Q: The target is a GatB/YqeY domain-containing protein from Hyphomicrobiales.

Target sequence: MLREQIENALKTAMKAQNKERLATLRLINAAFKDRDIANRGEGKPVADETALQAILARMIKQREESARLYDEGGRAELAKAERDEIAIIQDYLPPQLSDEDMQQAIEDAISQTYAEGLRDMGKVMAWLKERFTGQMDFAKASGFIRSKLQSLT

Starting minibinder: SEAEIFLVRRFQQAMAVLQNIFEDELQEMRDDGASPEEIREDMREFVEERRDVVERYEERLRALRRSQ

Predicted structure:
Amino acid sequence: MLREQIENALKTAMKAQNKERLATLRLINAAFKDRDIANRGEGKPVADETALQAILARMIKQREESARLYDEGGRAELAKAERDEIAIIQDYLPPQLSDEDMQQAIEDAISQTYAEGLRDMGKVMAWLKERFTGQMDFAKASGFIRSKLQSLT
Amino acid sequence: SEAEIFLVRRFQQAMAVLQNIFEDELQEMRDDGASPEEIREDMREFVEERRDVVERYEERLRALRRSQ
């Protein structure tokens, strides 16, 4: 699904002569192929949809970091360019959860896993990753999870 | 500058990935008995792919240097 979506999007971007979009899509395609080559060298199958979504999420996170760096350095044009690329990549992922939606998802995870305290952090995180990979910053979510689980004790 | 170093490193990483993918595709084509014409077409496509990525990084590097 994602591989075919990227291939079709490349063709469309080439016809539209949209150079920024085309360059971003070529980097996505390269990241997918690079992962498949690495997997083959380890005797693993090609990346599945979840693994491909994780690649896109990592590409977004890297660009968010770059945009902050550029903003801090007074380079607003470059920060905007990074954020424009994020928007392109985001087209192939479900919408990112707001902080409010993230907190609701954490409450649901705690309820569904019957979590009672910090010892249950792992199963709460696993439940969220199964459902929200590509939609949630799990480093940020871990702080909210820890706070919520501590409040139960 | 820290921003320029960061951009150059991202560019170098992208070029290495593209080169690795091209070399893997070329080896597979040779193993499958691809014709010289098929190999030339693949090389032309790689050149276009590389150009599109290079142009993106060159534009950003020029923008960095203009604001310095």

All structures and binding changes discussed here are computational predictions, not observations.

What happens with tryosine's aromatic ring at binder position 60, that is, tyrosine in place of Arg60 on the second helix?

A: Predicted affinity falls sharply, and the mutant cannot be placed reliably on the target. Arg60 forms salt bridges with the target's Glu82 and Glu85, lies against Leu78 and Ala81, and hydrogen-bonds to the Ala81 backbone. Tyrosine probably fails here because it offers the glutamates no positive charge.

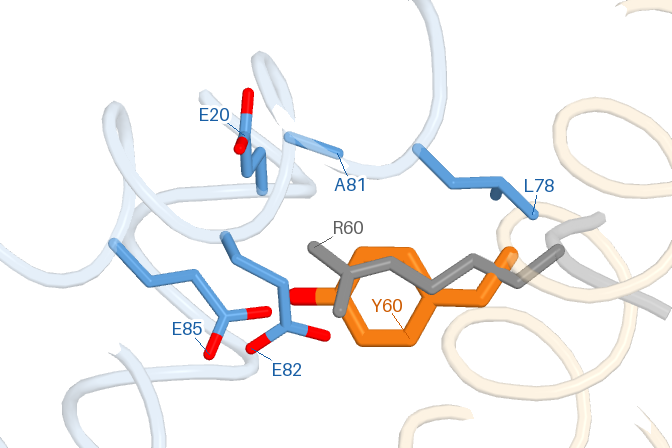
Tyrosine in place of Arg60, overlaid on the earlier pose near target Glu82 and Glu85, with the old side chain gray, the new one orange and target residues blue. Throughout, dashed lines are the polar contacts of just the one model drawn; the text goes by what most predictions agree on, which may be fewer bonds.

Q: What about phenylalanine in place of Tyr57, with leucine in place of Arg60?

A: This is expected to be a much weaker binder, with no dependable pose. Tyr57 only grazes the target's Leu27, whereas leucine at 60 cannot form arginine's salt bridges. The lost charge is the likelier cause, though the changes are not separated.

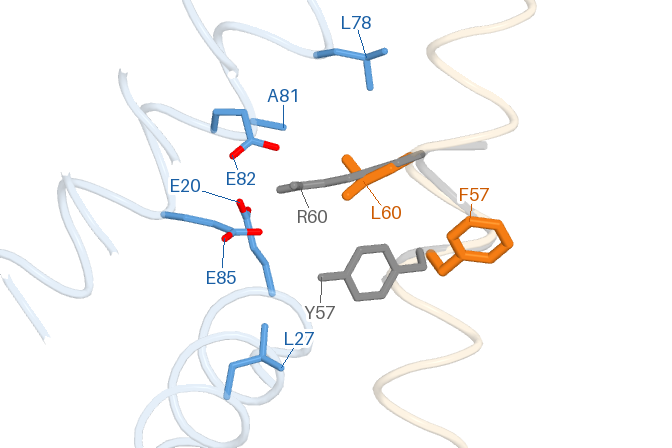
Phenylalanine 57 and leucine 60, overlaid on the earlier pose near target Leu27, Glu82 and Glu85.

Q: And aspartate in place of Glu49, also on the second helix?

A: It is expected to hurt. Glu49 rests against the target's Arg26, and the shorter aspartate makes a salt bridge with it. However, the binder's Asp52 loses its packing against Leu22 and Arg26, and its Val53 leaves Leu27. Those losses may outweigh the new charge pair and a few gains elsewhere.

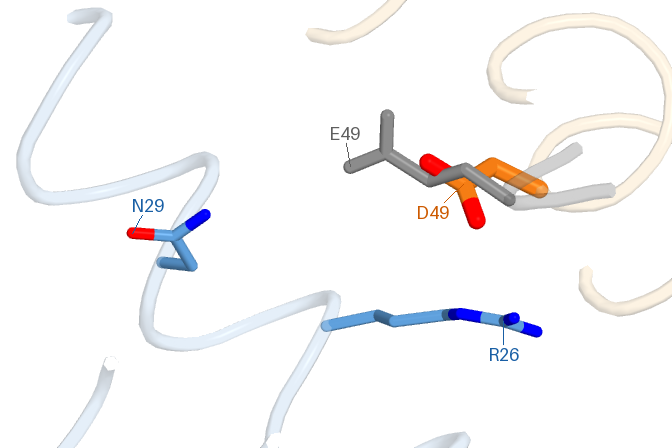
Aspartate in place of Glu49, with target Arg26 and Asn29.

Q: How does the binder fare with tyrosine in place of Asp52 and histidine in place of Arg60?

A: The pair is predicted to destabilize the complex severely, leaving its arrangement uncertain. Asp52 pairs with the target's Arg26 and touches Leu22. Tyrosine is neutral and histidine mostly so, which puts salt bridges at risk in two separate places.

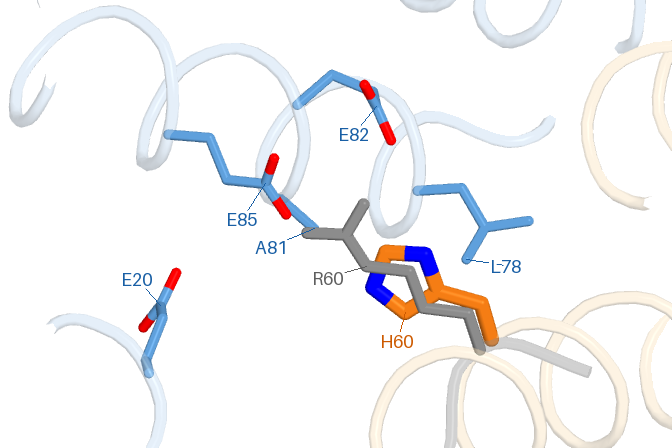
Histidine in place of Arg60, with target Glu82 and Glu85.

Q: Suppose methionine goes in place of both Glu49 and Val53?

A: Predicted affinity hardly moves, so the starting design remains the incumbent, the best so far. Met49 still lies along the target's Arg26, while Met53 meets Leu27 more lightly than valine does. The binder's Asp52 loses its contacts, salt bridge included, but new ones, such as a hydrogen bond from its Gln13 to the target's Gln62, may compensate.

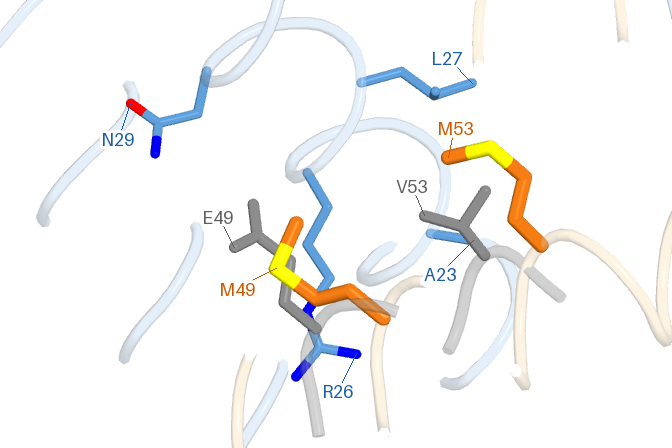
Methionines in place of Glu49 and Val53, with target Arg26 and Leu27.

Q: What does tryptophan in place of Leu18, on the first helix, do?

A: It is expected neither to help nor to hurt. Leucine just brushes the target's Ala30, while the larger ring reaches Arg26, Leu27 and Ala30. The binder's Asp52 meanwhile slips off the target's Leu22. There seems to be room for bulk here, but no net reward.

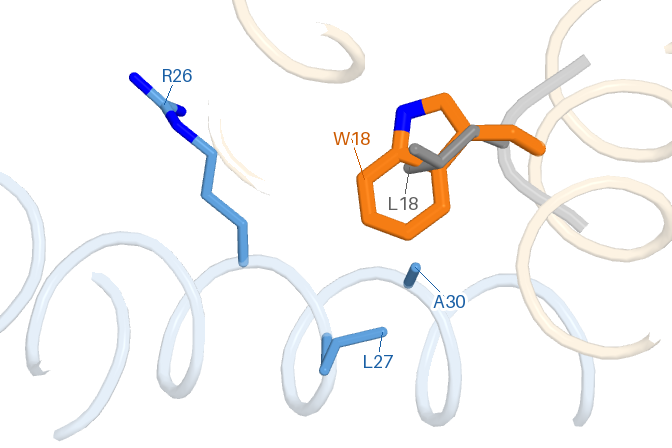
Tryptophan in place of Leu18, with target Arg26, Leu27 and Ala30.

Q: What about aspartate in place of Asn20, with leucine in place of Asp52?

A: Predicted affinity drops steeply, and no trustworthy pose emerges. Asn20 sits at the fringe of the target's Asp34 and Ile37, so an aspartate there could be repelled by Asp34. Leucine at 52 gives up the charge that pairs with the target's Arg26. Either or both could be responsible.

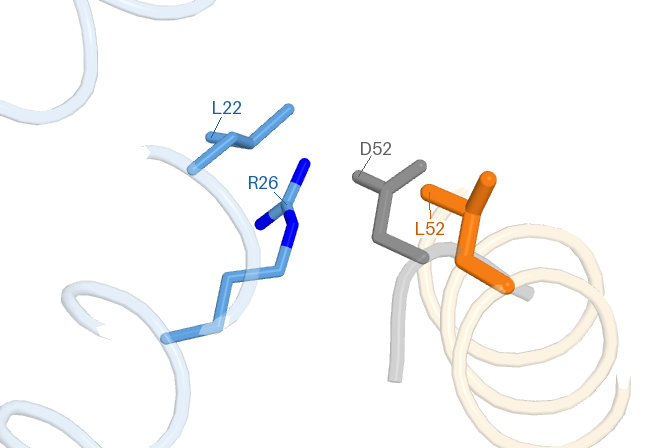
Leucine in place of Asp52, overlaid on the earlier pose near target Leu22 and Arg26.

Q: And phenylalanine in place of Ile21, with glutamine in place of Glu25?

A: Together they are expected to hurt badly, and the binding geometry becomes uncertain. Ile21 nestles against the target's Ala30 and Lys33, and Glu25 forms a salt bridge with that same lysine. A rigid ring may crowd the spot, while glutamine removes the complementary charge.

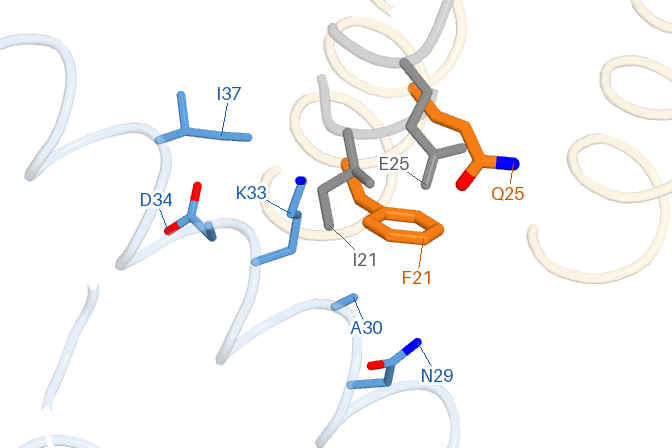
Phenylalanine 21 and glutamine 25, with target Ala30 and Lys33.

Q: How about histidine in place of Phe6 and lysine in place of Arg10?

A: A far weaker binder is expected, again without a reliable pose. Phe6 covers the target's Ser66 and Leu69, and histidine is smaller and more polar. Arg10 hydrogen-bonds to the target's Ser66 and pairs with Glu82, despite the like charge of Arg63 nearby. Lysine keeps the charge but has less reach and fewer hydrogen-bonding options. The blame cannot be divided.

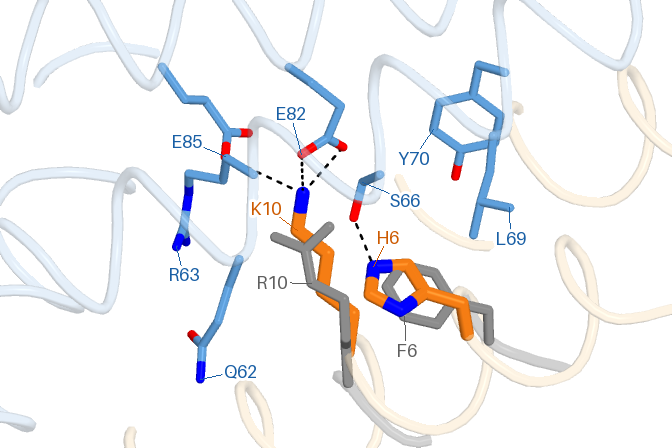
Histidine 6 and lysine 10, with target Arg63, Ser66, Leu69 and Glu82.

Q: What follows from valine in place of Arg60?

A: It is predicted to destabilize the complex greatly, and the mutant finds no convincing position. Valine is short and uncharged, so it cannot stand in for arginine at the target's Glu82 and Glu85. With tyrosine also faring poorly alone, charge looks more important here than size.

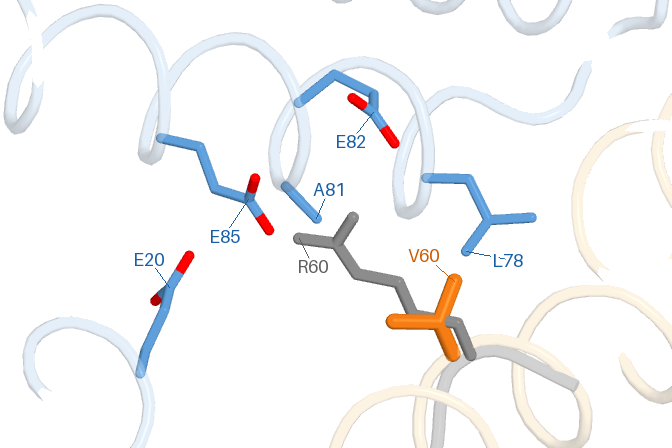
Valine in place of Arg60, overlaid on the earlier pose near target Glu82 and Glu85.

Q: And arginine in place of Ala63, late in the second helix?

A: Predicted affinity falls. Alanine skims the target's Glu77 and Leu78, and arginine merely skims Glu77 and Ala81, without a salt bridge. The binder's Arg10 gains a bridge to the target's Glu85 but also presses against the positively charged Arg63 there. The contacts give no clear explanation.

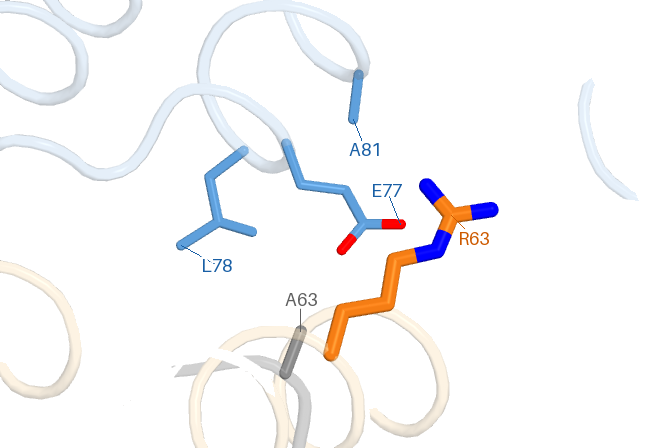
Arginine in place of binder Ala63, with target Glu77, Leu78 and Ala81.

Q: What about glycine in place of Ala3, near the start of the first helix?

A: Binding is expected to stay about the same. Alanine's methyl group touches the target's Tyr70, and glycine keeps only a faint contact. So small a patch apparently contributes little.

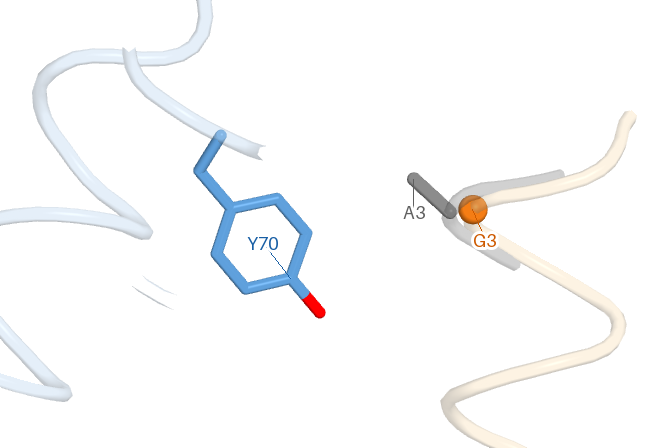
Glycine in place of Ala3, with target Tyr70.

Q: What happens with serine in place of Asp24 and lysine in place of Arg60?

A: This mutant is expected to be a stronger binder, and it becomes the incumbent. Ser24 stays against the target's Ile37 and trades aspartate's salt bridge with Arg40 for a hydrogen bond. Lys60 gives up the target's Ala81 but keeps Leu78 and the bridges to Glu82 and Glu85.

The binder's Ile21 also gains contact with the target's Asp34 and Ile37, perhaps because the smaller serine lets the helix settle closer. Neither change can claim the gain alone, but lysine evidently preserves the charge pairing at 60.

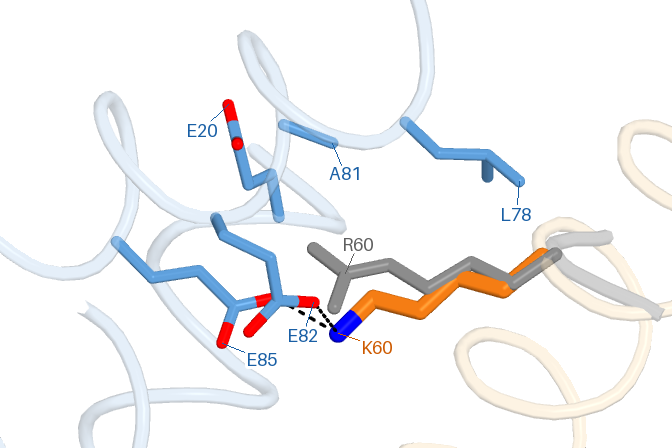
Lysine in place of Arg60, with target Leu78, Glu82 and Glu85.

Q: With both changes carried forward, what does glycine in place of Glu55 do?

A: Predicted affinity is essentially level with the incumbent's, and the change is not kept. Glu55 has only a glancing contact with the target's Lys19, and glycine makes no lasting one. This position seems peripheral.

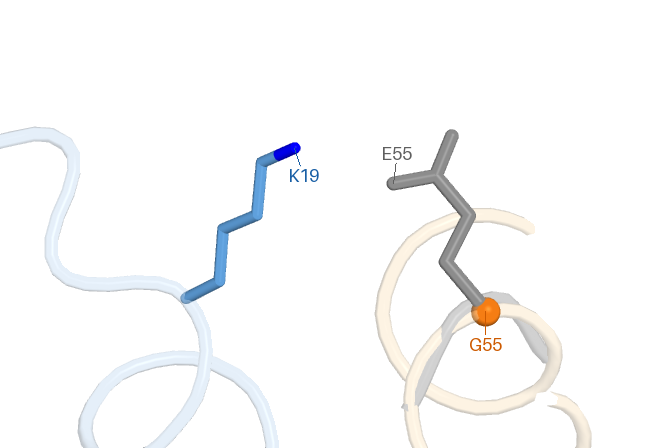
Glycine in place of Glu55, with target Lys19.

Q: And histidine in place of Lys60, with tryptophan in place of Leu64?

A: The combination is expected to hurt a great deal. His60 makes just a hydrogen bond to the target's Glu82, losing the salt bridges and the Leu78 contact. Trp64 keeps leucine's contacts with the target's Arg75 and Leu78 and adds Tyr70. The lost charge fits the earlier results at 60, though tryptophan's bulk may also cost something.

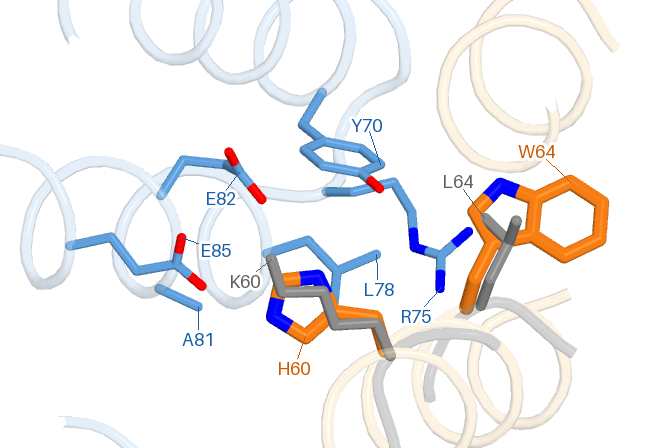
Histidine 60 and tryptophan 64, with target Tyr70, Arg75, Leu78, Glu82 and Glu85.

Q: What about tryptophan in place of Asp52?

A: It is predicted to destabilize the complex. The ring spreads across the target's Lys19, Leu22 and Arg26 but forfeits the salt bridge to Arg26. The binder's Ile21, Val53 and Arg56 also lose some packing, and its Glu2 approaches the like-charged Glu65 of the target. Since the methionine mutant loses the same bridge without a net penalty, a disturbed fit probably contributes.

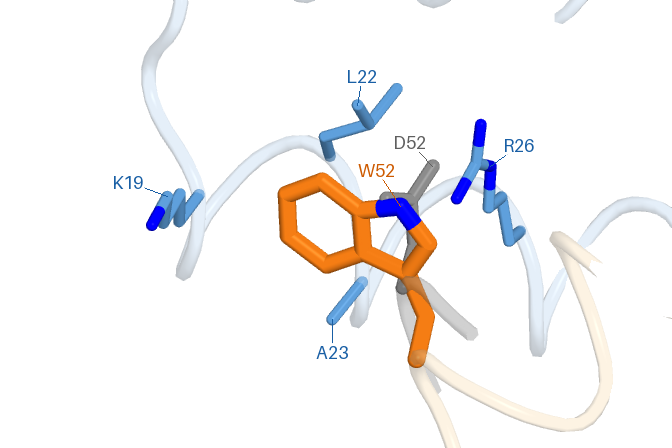
Tryptophan in place of Asp52, with target Lys19, Leu22 and Arg26.

Q: How does leucine in place of Ala3 fare?

A: Predicted affinity rises, making this the new incumbent. The partner is still the target's Tyr70, but leucine presumably buries more nonpolar surface against the aromatic ring. That would fit the glycine result: alanine has little contact to lose, while a longer side chain has something to add.

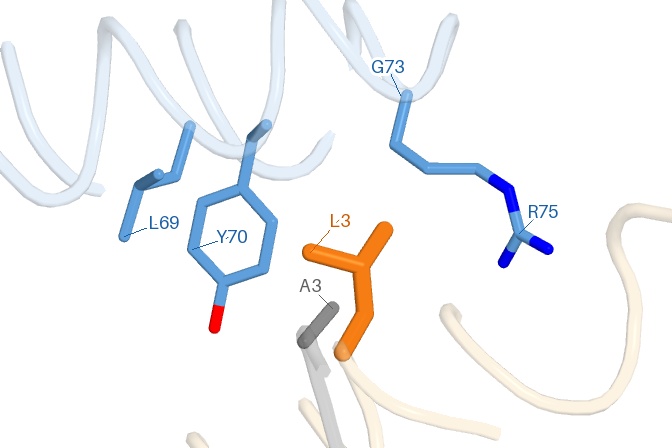
Leucine in place of Ala3, with target Leu69 and Tyr70.

Q: Building on that, what about leucine in place of Val17 and glutamine in place of Glu48?

A: No real change in affinity is predicted, so the incumbent stays. Leu17 meets the target's Ala30 and Asp34 as valine does, and Gln48, like the glutamate, is only marginally in contact with Arg26. Both positions appear to tolerate these conservative swaps.

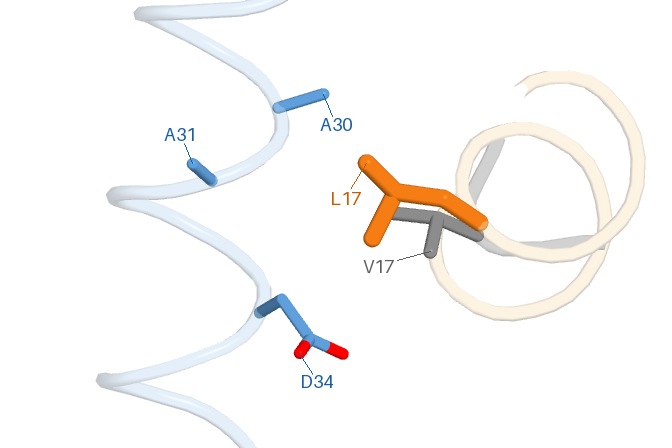
Leucine in place of Val17, with target Ala30 and Asp34.

Q: And phenylalanine in place of Leu64?

A: A weaker binder is expected. Phenylalanine keeps the packing against the target's Arg75 and Leu78 and the backbone hydrogen bond to Arg75, but the binder's Ser67 loses contact with that arginine. The flat ring may fit less well than leucine, although the contacts explain little.

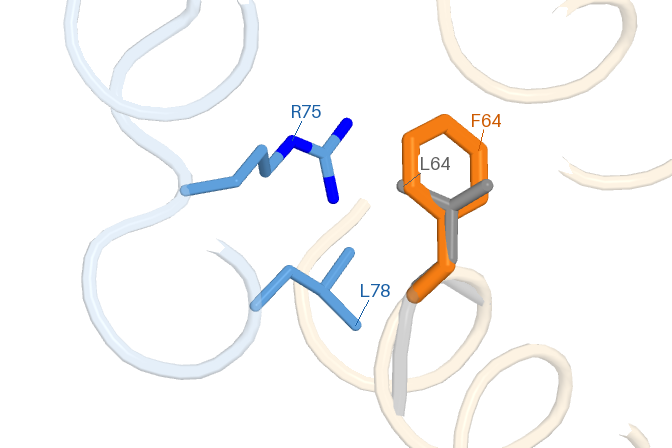
Phenylalanine in place of Leu64, with target Arg75 and Leu78.

Q: Which design comes out best overall?

A: The one with leucine in place of Ala3, serine in place of Asp24 and lysine in place of Arg60. It is expected to be a stronger binder than the starting design, and its interface is modelled with confidence.

Final sequence: SELEIFLVRRFQQAMAVLQNIFESELQEMRDDGASPEEIREDMREFVEERRDVVERYEEKLRALRRSQ

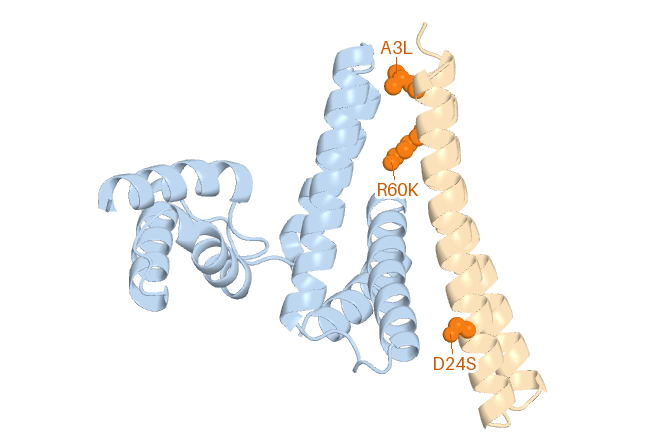
The final complex, with the target pale blue, the binder pale orange and the side chains that differ from the start as orange spheres.

Q: What does this target want from a binder?

A: Most clearly, the predictions favor a long, positively charged side chain at binder position 60, facing the target's Glu82 and Glu85. Lysine and arginine both serve, while every mutant with another residue there is predicted to bind far more weakly.

On the first helix they favor leucine at 3 against the target's Tyr70, and medium aliphatic residues at 17 and 21 along the target's Ala30 and Asp34. Serine at 24, hydrogen-bonding to the target's Arg40, appears favorable, though it is only seen alongside Lys60. Paired changes also argue for keeping the binder's Phe6, Arg10, Ile21 and Glu25, with the last two facing the target's Lys33.

On the second helix they favor aspartate at 52 beside the target's Arg26, and leucine at 64 against its Arg75 and Leu78. They disfavor bulky hydrophobic residues at 52, aromatic rings at 64, aspartate at 49 and arginine at 63. Binder positions 18, 48 and 55 look tolerant, but the changes tried there bring no predicted gain.